User: My target is an EthD domain-containing protein from Sphingobium, possibly one domain of it, and my binder is a nanobody. Where do they meet?

Target: MKKMIVFLKKKKGMSFEDFRDHYENVHVPLCGERIGHLIQDFRRYYPQNLNNLYHGRPDADASYDDGTSYDAIAVYTIKSEEALAELVRIGQDVEFQRLITQDEERFCDRAATREGVADEFTGLGING

Starting nanobody: EVQLVESGGGLVQAGGSLRLSCVASGITLGLNNIAWYRQPPGNERDWVATIWFDVIVYADSVKGRFTVSRDNAKNTLYLQMNSLEPEDTATYYCWDRRSLIWGQGTLVTVSS

Folding the sequences together gives this model.
Amino acid sequence: MKKMIVFLKKKKGMSFEDFRDHYENVHVPLCGERIGHLIQDFRRYYPQNLNNLYHGRPDADASYDDGTSYDAIAVYTIKSEEALAELVRIGQDVEFQRLITQDEERFCDRAATREGVADEFTGLGING
Amino acid sequence: EVQLVESGGGLVQAGGSLRLSCVASGITLGLNNIAWYRQPPGNERDWVATIWFDVIVYADSVKGRFTVSRDNAKNTLYLQMNSLEPEDTATYYCWDRRSLIWGQGTLVTVSS
């Protein structure tokens, strides 16, 4: 089953807490009313204390952010191929898309937010 | 700045075929979540087909006659229209769901 994945950057000048509260309490329910019955699982992760992987270099900046740092990661699973087709059809409702886009502009940086499809791998990678 | 430019429209006899192109420019958007719409003369815009990642969905009125494809290297979406009928006469637009940007449209006229 394909996973949909979204990397969100918060709106410039917005606190992290306000970003998270809006996403969880406003945006997620807004989308859920229309498409929630098509979604099997929807996980949101809010990264904290991210650091670069490096060790002991005197000239290295551990706090360097090359623009790939994100404020939230969302992963969701569509229930079936039929549900995916319906989701695509709902996405053609221009008025609905305008509604969710307007709300997105209230809490996220849409230009820096990225979405895609992901393959999921599980387990420890050992057989037996 | 995102721009969508349609081309390939023209006059064609019923039963004929046309291939429309939608070229995205300004940024590297990828052609996910892009739709074809059409507006018949004097009517509202009607949805035709959508490509969303690797999923393509068609309106019932065009299934089996129209085919969407894309060329990511050229940042171009195509609409192959076969077995055209006079009721397919319309201005055809592409629309990007993420940016909410419309193209300018390309006119298709199907004569009997």

Model: The site spans the target's helical residues from Leu84 to Arg110, strand residues including Met4 and Glu115 to Val117, and loop residues Lys2 and Ile78. Numbering is sequential along each chain, not by an antibody scheme. All structures and outcomes here are computed, not measured.

User: What does Trp95 to Asn do in the nanobody's CDR3?

Model: Predicted binding is essentially unchanged from the parent, meaning the best design so far. Trp95 rests against target Val94 and Gln97, whereas Asn finds no lasting partner, which suggests those contacts contribute little. The mutant is not kept.

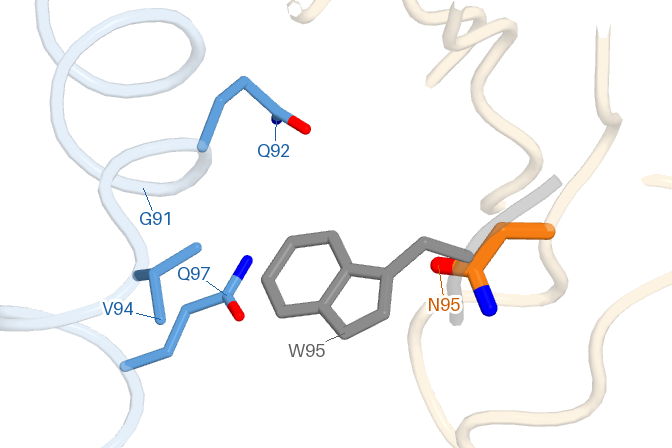
Trp95 to Asn, with the old side chain gray, the new one orange and target residues, including Val94 and Gln97, blue. These views use one predicted model apiece and draw its polar contacts as dashes; the discussion ignores those that don't recur across predictions.

User: And Ala35 to Glu, in CDR1?

Model: The modelled interaction gets weaker. Ala35 only grazes target Gln92, and the mutant cannot be placed reliably. A longer, charged side chain may fit poorly here.

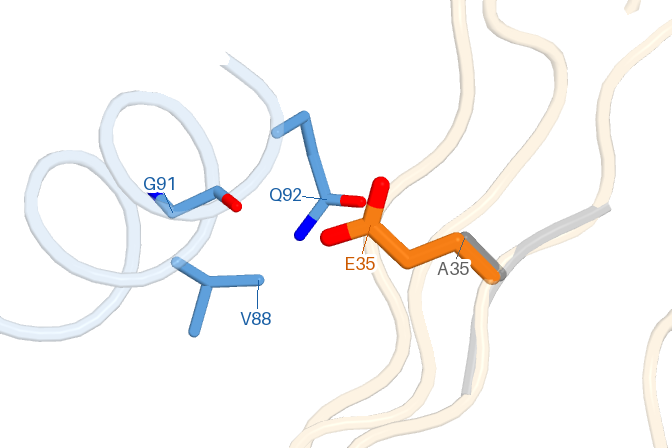
Ala35 to Glu, overlaid on the parent's pose near target Val88, Gly91 and Gln92.

User: What about Gly30 to Asn, Asp54 to Glu, Arg97 to Phe and Ser99 to Thr, across the three CDRs?

Model: Together they are predicted to be harmless, and the parent stays. Binder positions 30 and 99 make no stable contact either way, and Glu54 loses a faint touch on target Lys2. Phe97 still lies against target Gln97 but lacks arginine's hydrogen bond to it and salt bridge to target Glu115. Binder Arg98 gains a possibly compensating bridge to target Glu104, though it also nears the like-charged target Arg110.

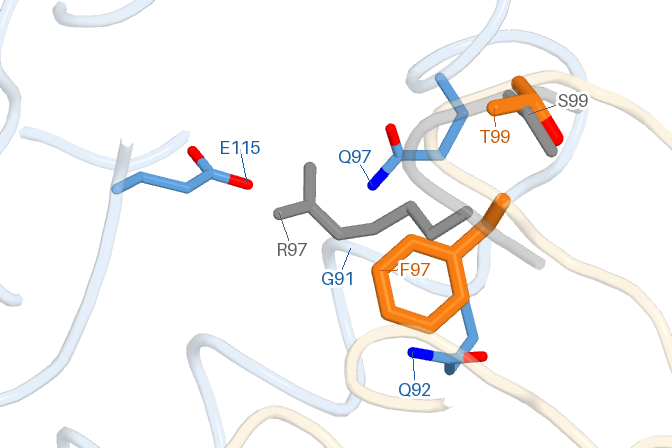
Arg97 to Phe and Ser99 to Thr, near target Gln97 and Glu115.

User: How does Asp54 to Leu fare, in CDR2?

Model: Predicted binding is greatly reduced. Asp54 only brushes target Lys2, and the mutant has no dependable pose, so contacts explain little. Since Glu was tolerated in the previous combination, negative charge may matter here.

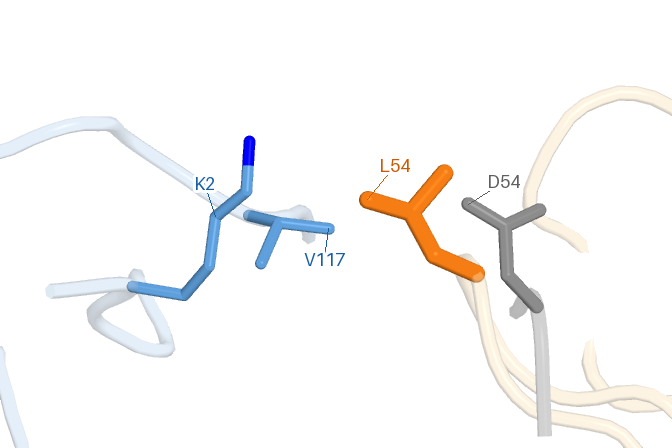
Asp54 to Leu, near target Lys2 and Val117.

User: What if Thr50 to Ser, Trp52 to Glu and Phe53 to Tyr in CDR2 accompany Arg98 to Lys in CDR3?

Model: The modelled interaction stays about level, so the parent remains. Glu52 keeps target Val88 but loses tryptophan's hydrophobic contacts with Met4, Leu84 and Leu87, while Ser50 retains a hydrogen bond to target Gln92. Target Glu115 gains a hydrogen bond from Tyr53 and pairs with Lys98 instead of binder Arg97. Polar gains may offset the lost packing.

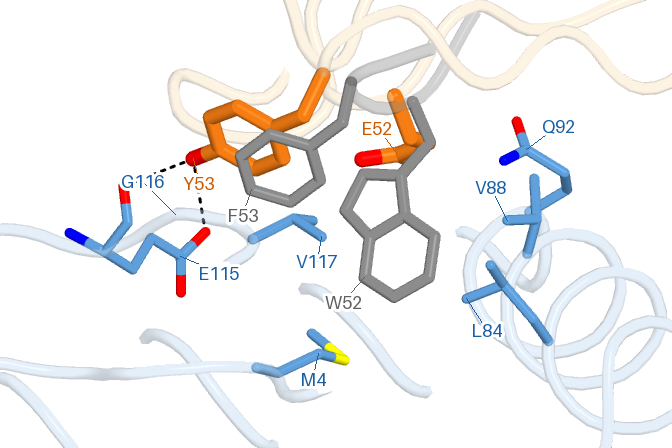
Phe53 to Tyr and Trp52 to Glu, near target Met4, Val88 and Glu115.

User: And Ala35 to His?

Model: This replacement is predicted to be harmful. His, like Ala, hardly reaches target Gln92. Binder Trp52 trades target Val88 for Ile78, Thr50 stops packing against target Gln92, and Arg97 loses its salt bridge, so the ring may unsettle the interface.

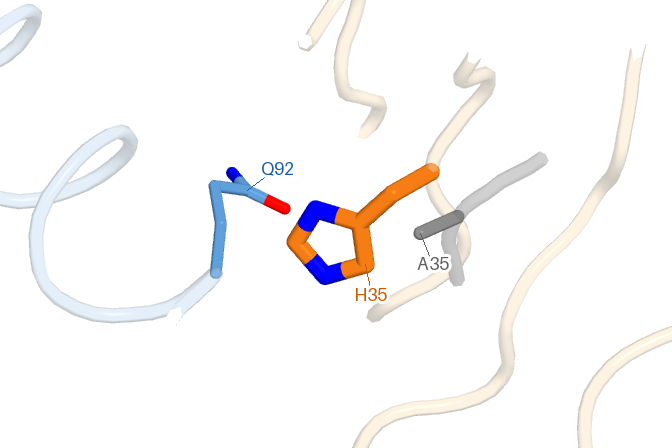
Ala35 to His, beside target Gln92.

User: What happens with Arg97 to Trp?

Model: Predicted binding is about the same, and the parent stands. Trp keeps contact with target Gln97 without arginine's hydrogen bond or salt bridge, so those polar links appear dispensable in this parent.

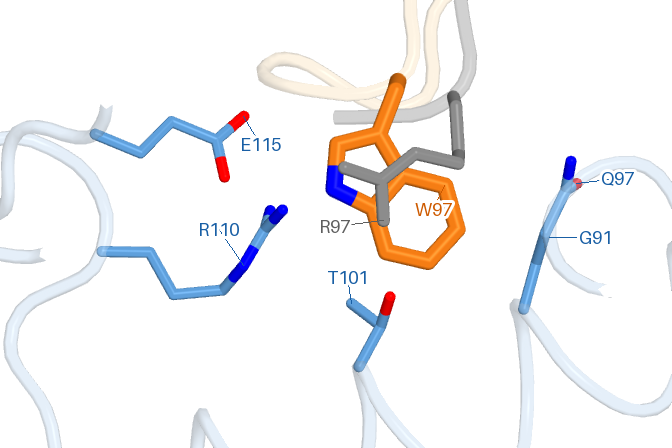
Arg97 to Trp, near target Gln97 and Glu115.

User: And Trp95 to Ser?

Model: It is predicted to be harmless, but is not carried forward. Contacts with target Val94 and Gln97 vanish and the nanobody shifts position. As with Asn, the large ring seems unnecessary here.

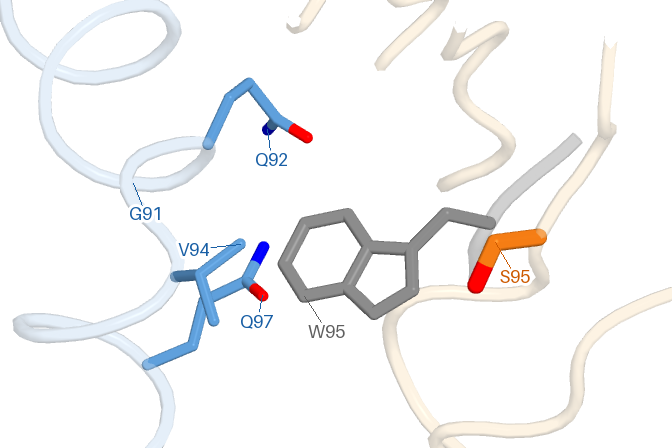
Trp95 to Ser, near target Val94 and Gln97.

User: What about Ala35 to Val?

Model: The modelled interaction gets stronger, and this mutant becomes the parent. Val35 fits against target Gln92, as binder Trp95 now does, while binder Trp47 reaches target Arg89 and Leu100 reaches target Gln97. Binder Thr50 loses its hold on Gln92, and Arg97 its salt bridge. A compact nonpolar group probably fills space that suits neither Glu nor His.

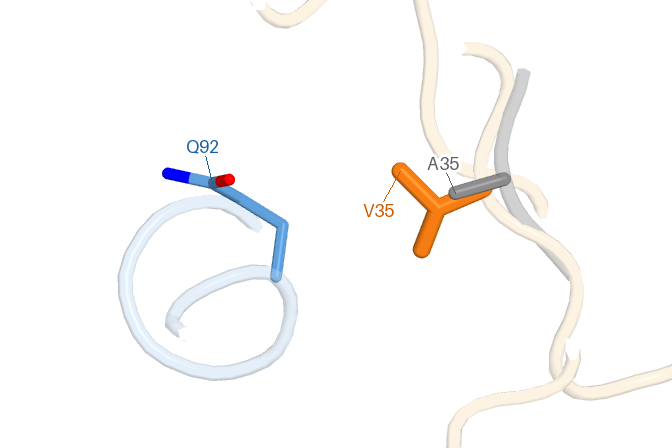
Ala35 to Val, beside target Gln92.

User: How does Thr50 to Met fare?

Model: It is predicted to be very harmful. Thr50 sits against target Val88, and no trustworthy pose emerges with Met. Ser was tolerated in an earlier combination, so there may be room only for a short side chain.

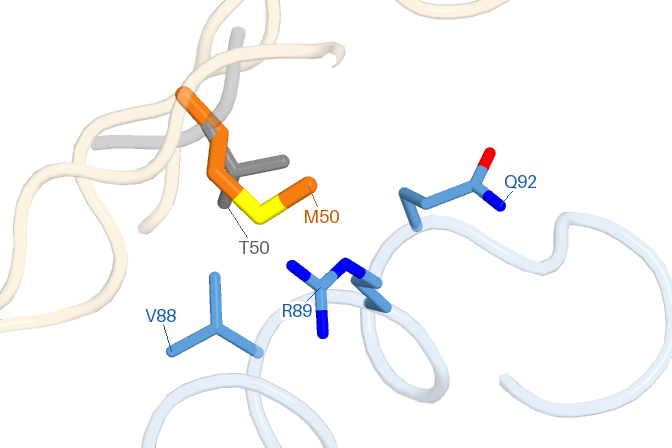
Thr50 to Met, overlaid on the parent's pose near target Val88, Arg89 and Gln92.

User: And Phe53 to Tyr by itself?

Model: Predicted binding is improved, so Tyr53 joins Val35 in the parent. The ring stays against target Gly116 and Val117, leaves Met4, and hydrogen bonds to the Glu115 backbone. That bond plausibly helps, although other contacts also move: binder Trp52 trades target Leu87 for Val117, and binder Asn33 loses its hydrogen bond to Glu115.

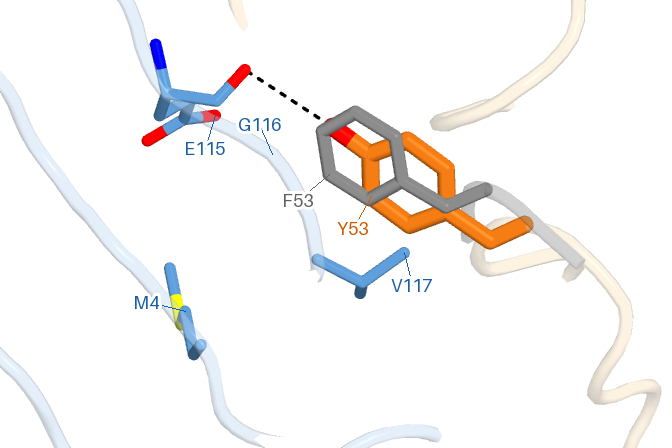
Phe53 to Tyr, near target Met4, Glu115, Gly116 and Val117.

User: What does Tyr53 to His do?

Model: Predicted binding is reduced. His keeps target Val117 but loses Gly116 and the backbone hydrogen bond, and binder Arg98 loses its salt bridge to target Glu115. The smaller ring probably covers this strand less well.

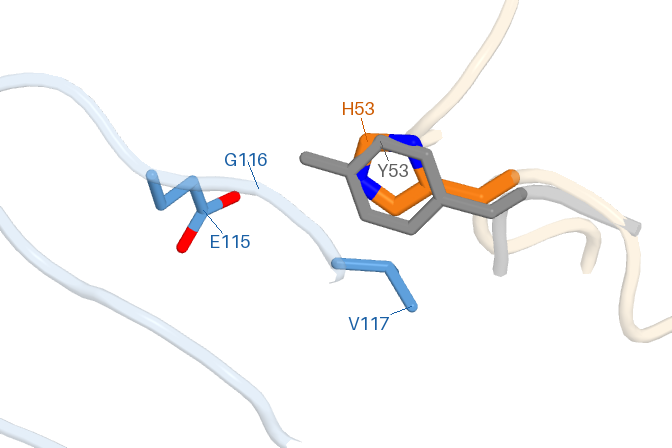
Tyr53 to His, near target Glu115, Gly116 and Val117.

User: And Arg97 to Phe by itself?

Model: The modelled interaction gets much weaker. Phe still meets target Gly91 and Gln97 but cannot hydrogen bond to the latter. Binder Leu100 also loses target Arg98, and binder Trp102 loses target Val94. Aromatic residues here were tolerated in the starting design, so the cost seems to depend on context, and the contacts do not fully explain its size.

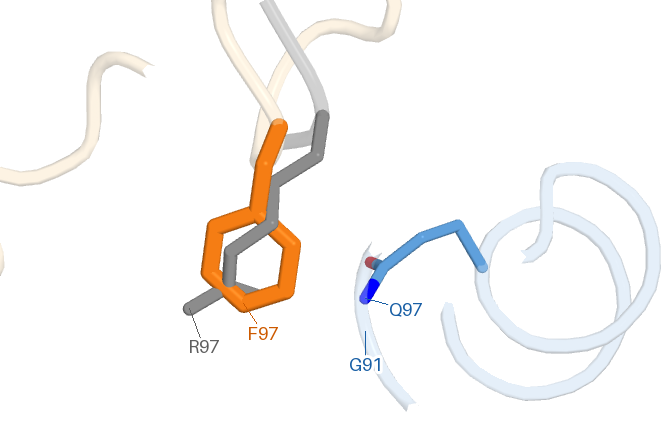
Arg97 to Phe, near target Gly91 and Gln97.

User: What about Tyr53 to Phe, Val55 to Trp, Arg97 to Phe and Leu100 to Trp together?

Model: The combination is predicted to be helpful, and all four enter the parent. In CDR2, Val55 touches target Leu84 and Val88, whereas Trp55 covers the hydrophobic Met4, Ile78, Leu84 and Val117. In CDR3, Trp100 keeps leucine's contacts with target Gln97, Arg98 and Thr101, adding Val94 and a hydrogen bond to Thr101. Phe53 regains target Met4, but both new phenylalanines give up hydrogen bonds. The tryptophans may outweigh those losses, though no mutant isolates either.

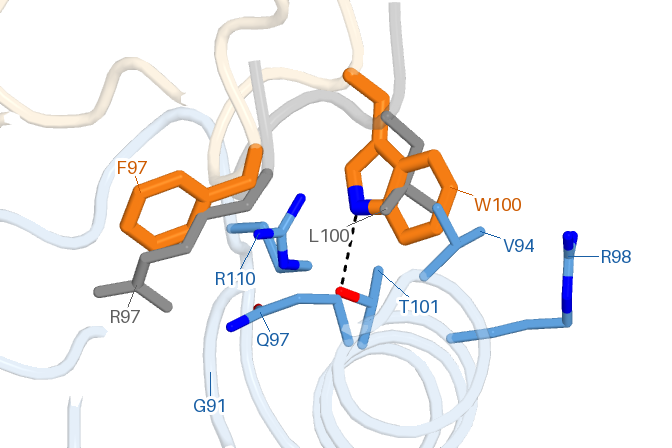
Leu100 to Trp and Arg97 to Phe, near target Val94, Gln97, Arg98 and Thr101.

User: And Val35 to Pro, Asp54 to Ala, Val57 to Ile and Phe97 to His?

Model: Predicted binding is sharply reduced. Ala54 cannot form the salt bridge that Asp54 now makes with target Lys2. Pro35 and His97 still meet target Gln92 and Gln97 respectively, and Ile57 in CDR2 adds target Ala85 to Val88. The lost charge or proline's backbone constraint could be responsible, but their effects cannot be separated.

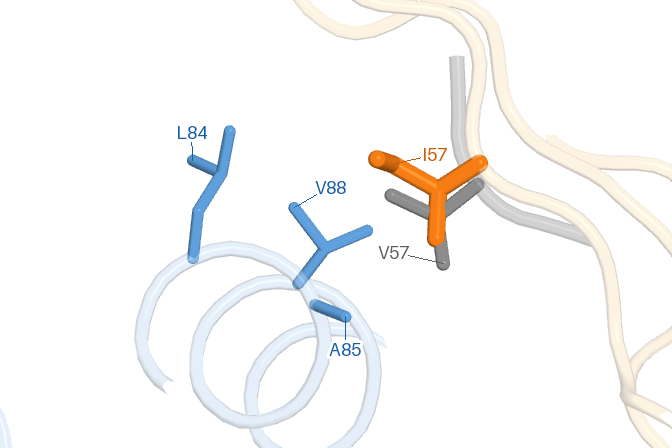
Val57 to Ile, near target Leu84, Ala85 and Val88.

User: What happens with Phe53 to Gly, Asp54 to Met, Trp95 to Phe and Phe97 to Leu?

Model: The modelled interaction gets far weaker, and the mutant's placement is uncertain. It removes the ring lying on target Met4 and Glu115 to Val117 and the charge facing Lys2, and shrinks the side chains beside target Val94 and Gln97. Any of these could contribute.

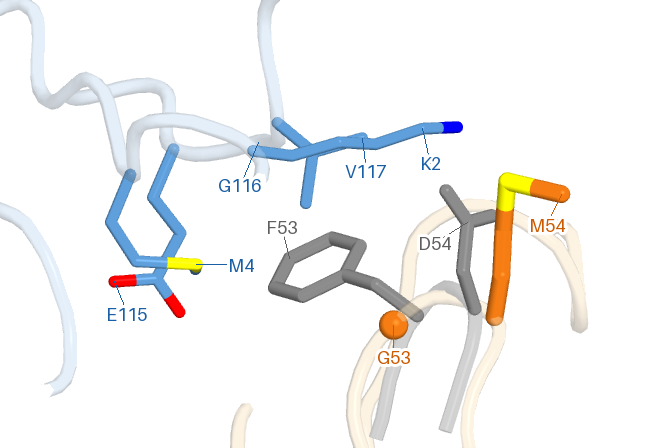
Phe53 to Gly and Asp54 to Met, overlaid on the parent's pose near target Lys2, Met4 and Val117.

User: Which design is best overall?

Model: The one carrying Ala35 to Val, Val55 to Trp, Arg97 to Phe and Leu100 to Trp. Its predicted binding is greatly improved over the start, and its interface is modelled with confidence.

Final nanobody: EVQLVESGGGLVQAGGSLRLSCVASGITLGLNNIVWYRQPPGNERDWVATIWFDWIVYADSVKGRFTVSRDNAKNTLYLQMNSLEPEDTATYYCWDFRSWIWGQGTLVTVSS

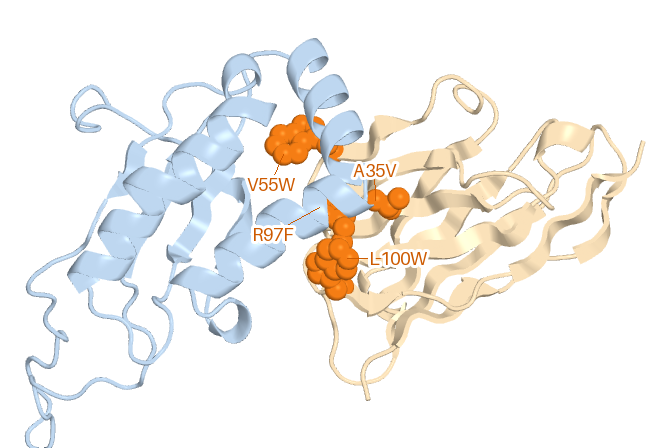
The final complex, with the target pale blue, the binder pale orange and side chains that differ from the start as orange spheres.

User: What does this target want from a binder?

Model: The predictions favor aromatic residues at binder positions 52, 53 and 55, over the hydrophobic patch around target Met4, Ile78, Leu84 and Val117. At 53, Tyr beats Phe and His in direct comparisons, although the best design has Phe. They also favor a compact nonpolar residue at 35 against target Gln92, a short one at 50 beside target Val88, and an acidic one at 54 near target Lys2. In the best design, binder Trp100 lies along target Val94 to Thr101, and binder Arg98 pairs with target Glu104 and Glu115.

Binder position 95 tolerates small polar residues in the starting design, while the preference at 97 depends on the other replacements. The predictions argue against Glu or His at 35, Met at 50, a smaller side chain at 53, and losing the negative charge at 54.